Sequence changes in a nanobody against ribosomal protein bS6

The target was small ribosomal subunit protein bS6.

Target sequence: MAKYETMLITSAALDEEATAALVGKFKTLIENNGTIDSIDEWGKRRLAYPINDEEEGVYTVINFTSEPSFPAELDRVYKITEGVMRSLIVAHEE

Starting nanobody, numbered sequentially: QVQLQESGGGLVQAGGSLRLSCAASGFTNSILSIGWYRQAPGKEREFVAAIYSDGGTTYADSVKGRFTISRDNAKNTVYLQMNSLKPEDTAVYYCAAEVLRRSKLTDYWGQGTQVTVSS

All structures and binding effects were computed, not measured, and may be mistaken.

1. G35->L + D54->I + E98->L ranked far worse than the starting nanobody, which served as the first reference. There, binder D54 in CDR2 formed a salt bridge with target R86, E98 rested against target A48, and G35 grazed target Y49. The mutant could not be placed reliably, so lost charge pairing and crowding remained only possible explanations.

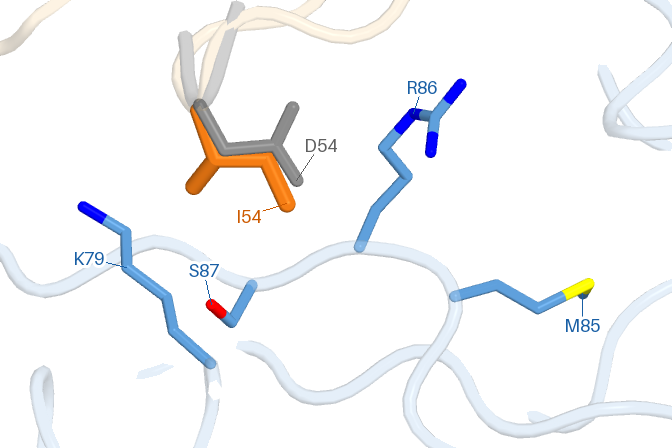
D54->I overlaid on the reference pose, with the old side chain gray, the new one orange, and target K79, M85, R86 and S87 blue. Only one of the repeated predictions is pictured each time, with dashes for its possible hydrogen bonds; the discussion ignores those that don't recur across predictions.

2. S30->F + L100->E was predicted to bind much more weakly. Binder S30 had contacted target V90, while L100 in CDR3 lay against target E5, M7 and L88. No dependable complex emerged, but a glutamate would plausibly be ill suited to a site combining an acid with two hydrophobic residues.

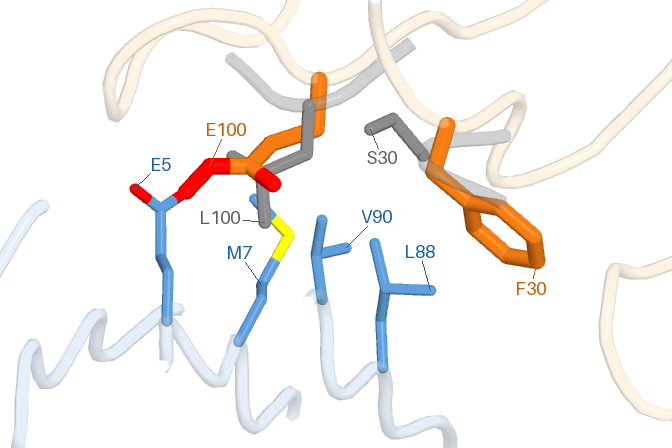
L100->E and S30->F with target E5, M7, L88 and V90.

3. L32->P + L100->F + S103->L underperformed severely in silico. Binder L32 and L100 had both touched target L88, and S103 had hydrogen-bonded to target E5, D40 and N63. Leucine lacks serine's hydroxyl and proline restricts the backbone, but the mutant's placement was uncertain and no single change could be blamed.

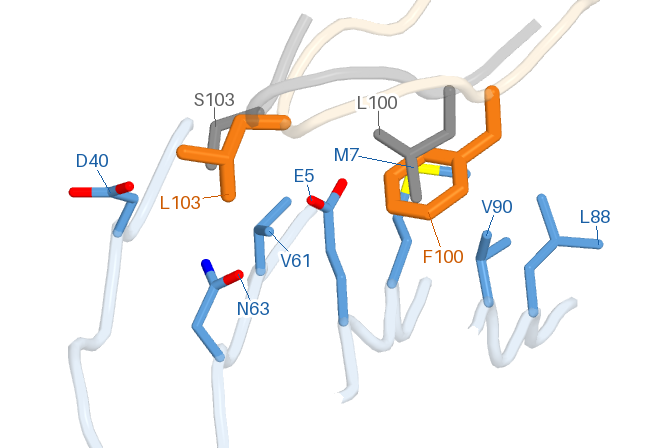
L100->F and S103->L with target E5, M7, D40, N63 and L88.

4. G35->Y + D54->L was a much poorer predicted binder. It removed the acid that paired with target R86 and put a large ring where glycine had skimmed target Y49. Either could have been disruptive, though no trustworthy binding geometry was obtained.

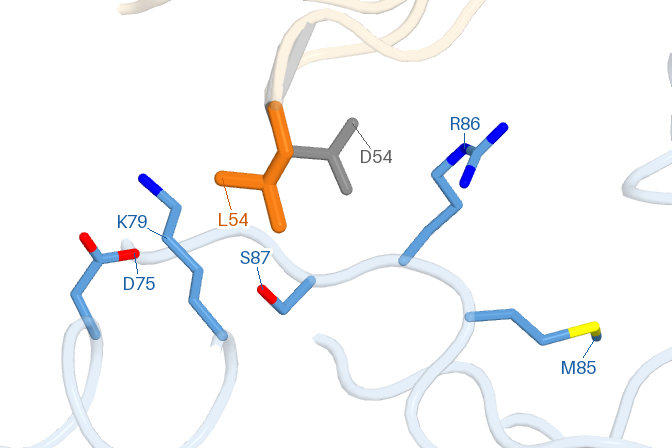
D54->L overlaid on the reference pose, near target D75, K79, M85, R86 and S87.

5. S30->N + L100->F ranked better and became the reference. Binder N30 kept the contact with target V90. F100 retained target E5, M7 and L88 and also reached T6 and V61, while binder R101 gained a salt bridge with target E93. The larger ring may have filled this mostly hydrophobic patch more completely, although its effect was not isolated.

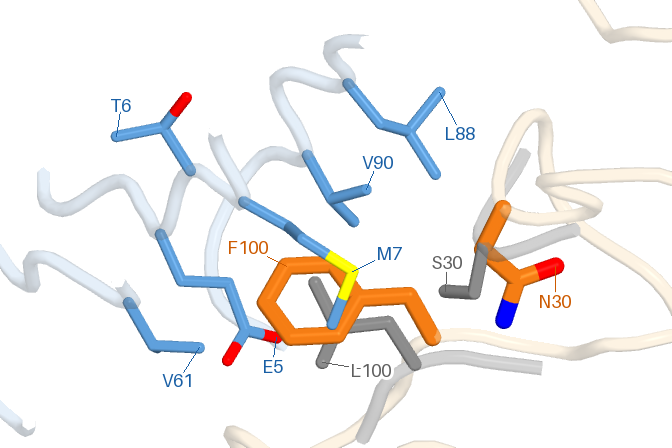
L100->F and S30->N with target E5, T6, M7, V61, L88 and V90.

6. N30->L + K104->L ranked far below the new reference. Binder N30 had sat against target V90, and K104 had only brushed target W42. The mutant had no reliable placement, and these modest contacts did not explain so large a decline.

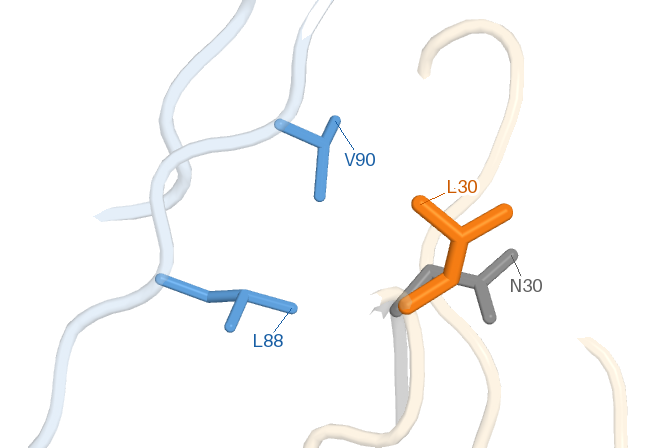
N30->L beside target L88 and V90.

7. For I31->M + F100->I + R102->K, predicted binding was much weaker. Binder I31 had been marginal to target L88, and R102 had bonded to target E5 through its backbone, which lysine could in principle also do. Losing the broad contact of the F100 ring was a plausible cause, but the new complex was too uncertain to confirm it.

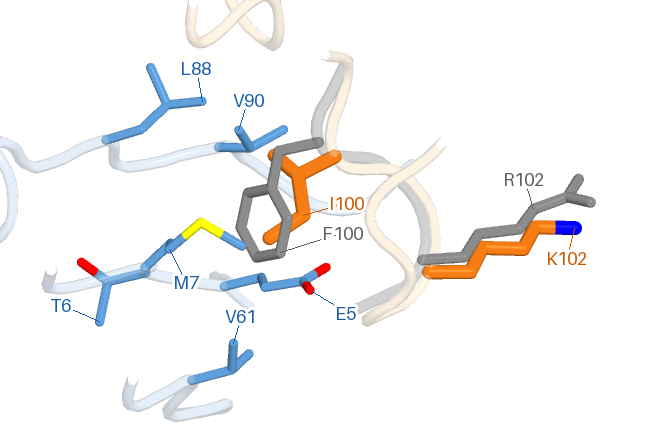
F100->I and R102->K with target E5, T6, M7, V61 and L88.

8. F100->V + S103->W underperformed by a wide margin in silico. Valine offered less surface to the patch around target M7, and tryptophan replaced a small side chain that had hydrogen-bonded to target E5 and N63. With no credible pose, underfilling at one site and crowding at the other could only be inferred.

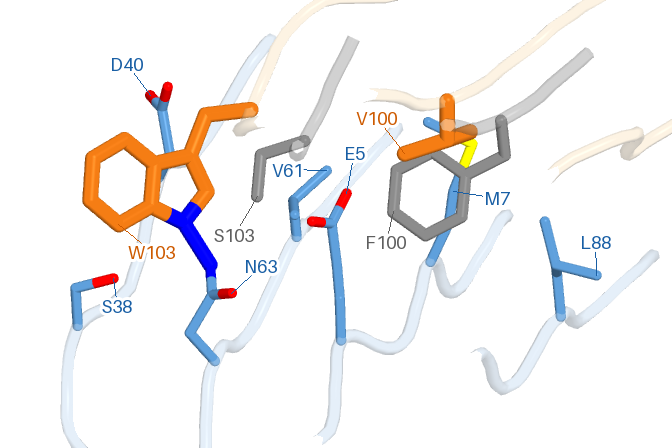
F100->V and S103->W with target E5, M7, D40, V61, N63 and L88.

9. Y52->D + D54->R was predicted to bind far more tightly and became the reference. Binder Y52 had contacted target Y49, I51 and R86 and bonded to the P50 backbone, whereas D52 only grazed Y49 and R86. Binder D54 had by then retained just a faint contact with target K79; R54 lay against K79 and hydrogen-bonded to the target V84 backbone. Arginine's reach and a relocated acid near target R86 may both have helped, but their shares were unresolved.

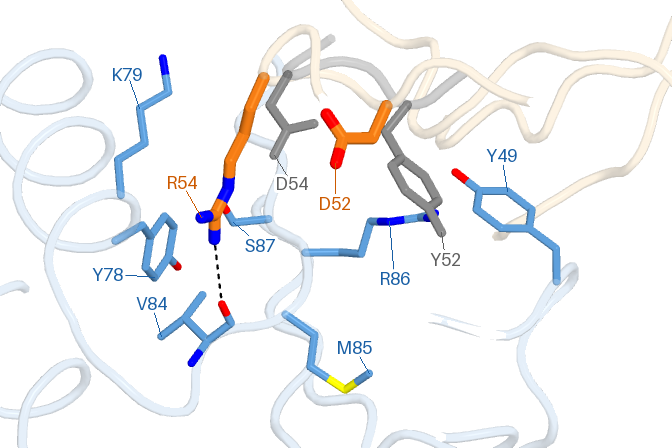
Y52->D and D54->R with target Y49, K79, V84 and R86.

10. N29->D + S33->D ranked worse. In CDR1, position 29 stayed peripheral to target L88 and V90, while D33 kept serine's contact with target Y49 and added a salt bridge to R86. The contacts did not account for the decline, though placing another acid near the same arginine as binder D52 may have carried a cost.

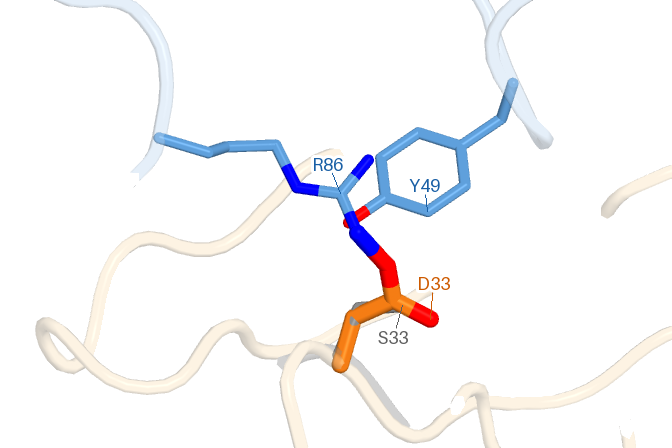
S33->D with target Y49 and R86.

11. N30->G + S53->T + L105->I was a poorer predicted binder. G30 loosened the contact with target V90, T53 preserved the bond to the target S87 backbone, and I105 added target Y59 to M7 and W42. Elsewhere, binder F27 reached target V90, but framework Y37 lost its hydrogen bond to the target A48 backbone. The losses apparently outweighed the gains.

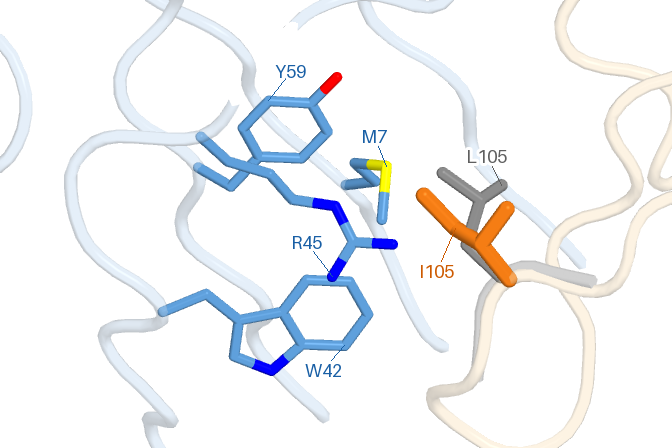
L105->I with target M7, W42, R45 and Y59.

12. I51->M + L105->S ranked far worse. Binder position 51 remained at the fringe of target Y49. S105 still touched target W42 but no longer reached M7, suggesting that a small polar residue covered this hydrophobic surface poorly.

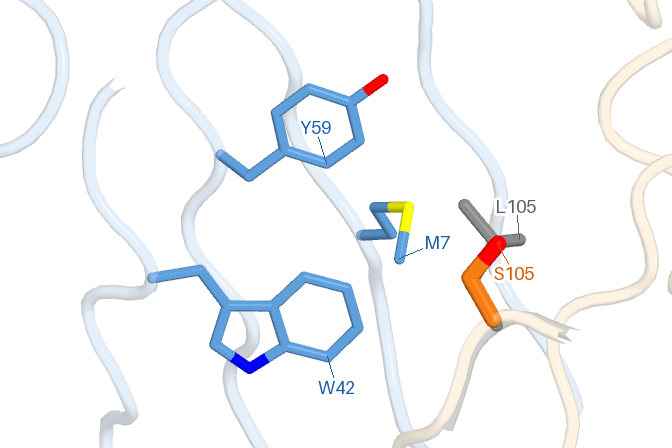
L105->S with target M7, W42 and Y59.

13. Much weaker binding was predicted for L32->Y + S33->D. Binder Y32 added target M7 to leucine's contacts with I9, R86 and L88, and D33 gained a hydrogen bond to target Y49 and a salt bridge to R86. However, binder S53 lost its bond to the target S87 backbone, and E98 lost contact with target A48. Accommodating the new side chains may have displaced these neighbours.

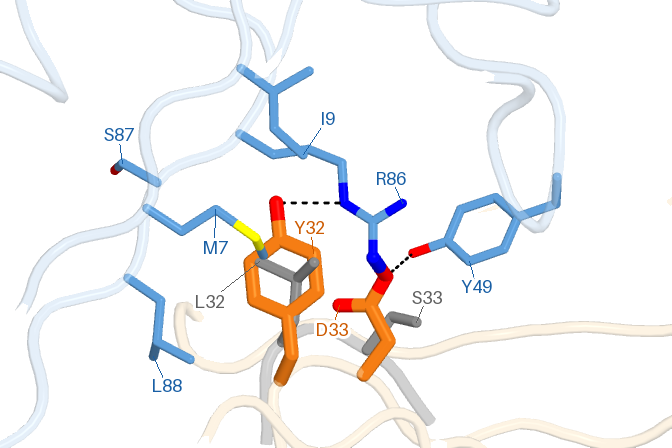
L32->Y and S33->D with target M7, I9, Y49, R86, S87 and L88.

14. N29->I + F100->Y underperformed in silico. Binder I29 remained peripheral, while Y100 hydrogen-bonded to target E5 and reached W42 but left T6. Binder R102 lost its backbone bond to target E5, and N30 and L32 lost target V90 and L88, respectively. The added hydroxyl may have shifted the ring at the expense of surrounding contacts.

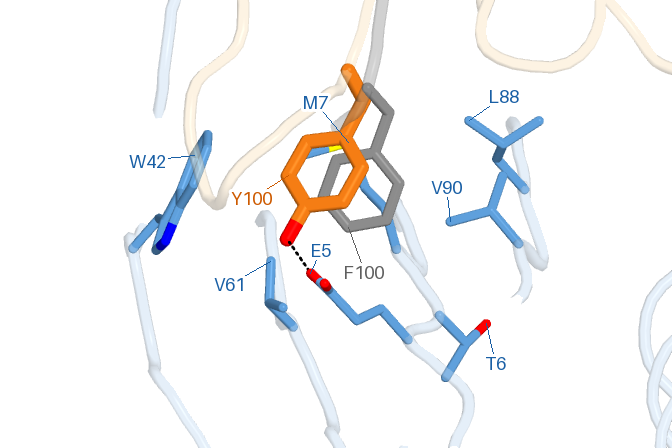
F100->Y with target E5, T6, M7, W42, V61 and L88.

15. N29->I + S53->N ranked about level with the reference and was not carried forward. Binder N53 maintained the bond to the target S87 backbone, and I29 only skirted target L88 and V90. A new hydrogen bond from binder S33 to target R86 may have offset the lost contact between binder N30 and target V90.

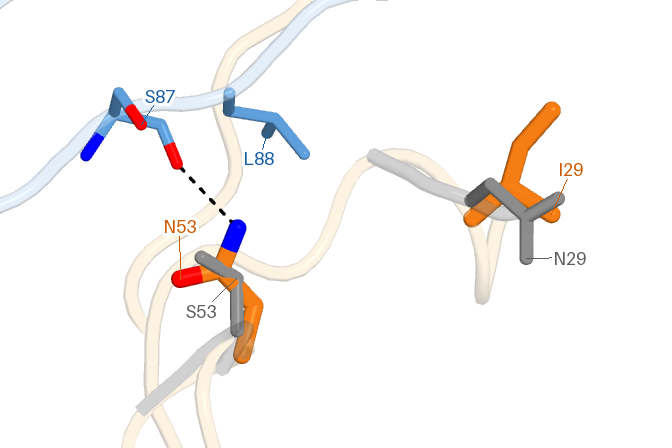
S53->N and N29->I with target S87 and L88.

16. D52->T + L105->V was a far poorer predicted binder. T52 kept a faint contact with target R86 but not Y49, and V105 still met target M7 and W42. These small differences did not explain the size of the drop; lost charge near R86 or valine's shorter reach could have contributed.

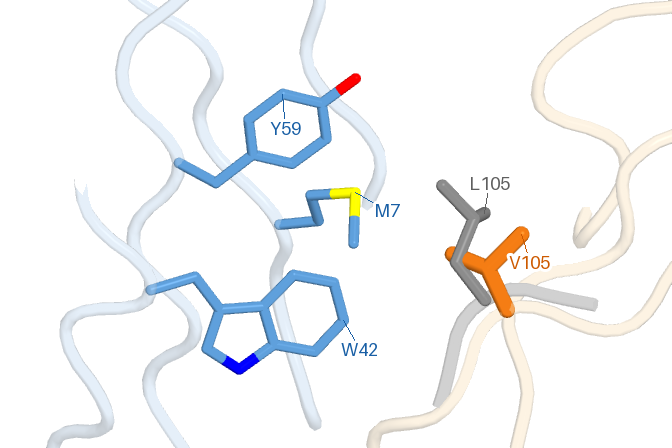
L105->V with target M7, W42 and Y59.

17. R54->G + S103->N left predicted binding essentially unchanged, and the reference was retained. G54 gave up the bond to the target V84 backbone and most contact with K79. N103 kept its backbone bond to target E5 but exchanged side-chain bonds to E5 and N63 for bonds to D40 and W42. Either the changes compensated for each other or binder R54 mattered less than its contacts suggested.

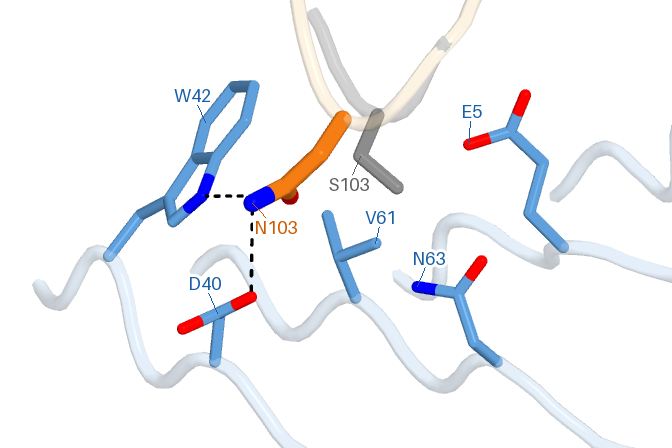
S103->N with target E5, D40, W42, V61 and N63.

18. F100->P + R102->Y underperformed heavily in silico. P100 retained only target M7 and L88 from the ring's footprint. Y102 kept the backbone bond to target E5 and touched H92, but forfeited the salt bridge that R102 made with target E93 in the reference. Binder S103 also lost a hydrogen bond to target E5, consistent with a disturbed CDR3.

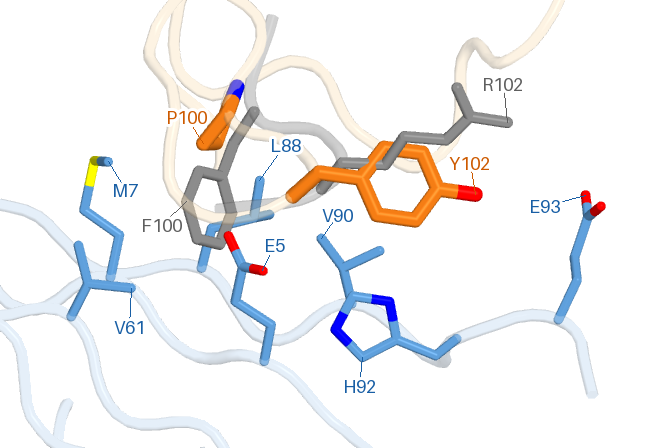
F100->P and R102->Y with target E5, M7, L88, H92 and E93.

19. N29->D + G56->T + T58->D outperformed the reference in silico and replaced it. Binder D29 stayed peripheral, and position 56 still had no persistent target contact. D58 kept the contact with target Y49 and added a salt bridge to R86, a plausible but unisolated source of the gain. Binder R54 also gained a bond to the target M85 backbone, and R101 settled against target E93.

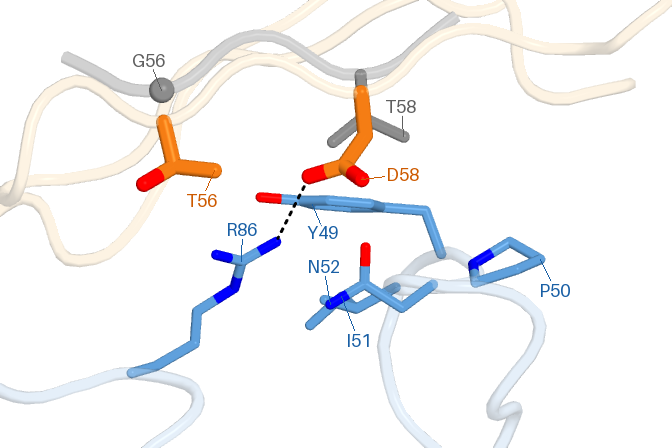
T58->D and G56->T with target Y49, P50, I51, N52 and R86.

Mutant 19 was the best design overall and ranked far better than the start, with a confidently modelled interface. It carried N29->D + S30->N + Y52->D + D54->R + G56->T + T58->D + L100->F.

Final sequence: QVQLQESGGGLVQAGGSLRLSCAASGFTDNILSIGWYRQAPGKEREFVAAIDSRGTTDYADSVKGRFTISRDNAKNTVYLQMNSLKPEDTAVYYCAAEVFRRSKLTDYWGQGTQVTVSS

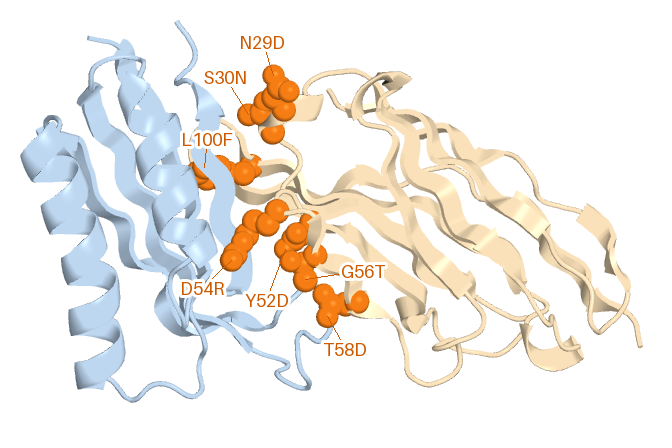
The final complex, with the target pale blue, the binder pale orange, and side chains that differ from the start as orange spheres.

In CDR3, the predictions favored phenylalanine at binder position 100, against target M7, V61 and L88, and leucine at 105, against target M7 and W42. Between them, binder R101 and R102 paired with target E93, the backbones of 102 and 103 bonded to target E5, and a small polar residue suited 103. Every mutant that replaced F100 or L105, or put a bulky hydrophobic residue at 103, ranked worse, although each carried other changes.

In CDR2, the favored arrangement placed aspartates at 52 and 58, both forming salt bridges with target R86 in the final model. A small hydrogen-bonding residue at 53 met the target S87 backbone, and arginine at 54, though possibly dispensable, reached the backbone of target V84 and M85. Binder S33, F47 and A50 surrounded target Y49, binder Y37 and E98 met target A48, and binder L32 lay against target R86 and L88. The predictions argued against mutants with aspartate at 33, large hydrophobic residues at 30 or 35, or new contacts that came at the cost of existing backbone hydrogen bonds.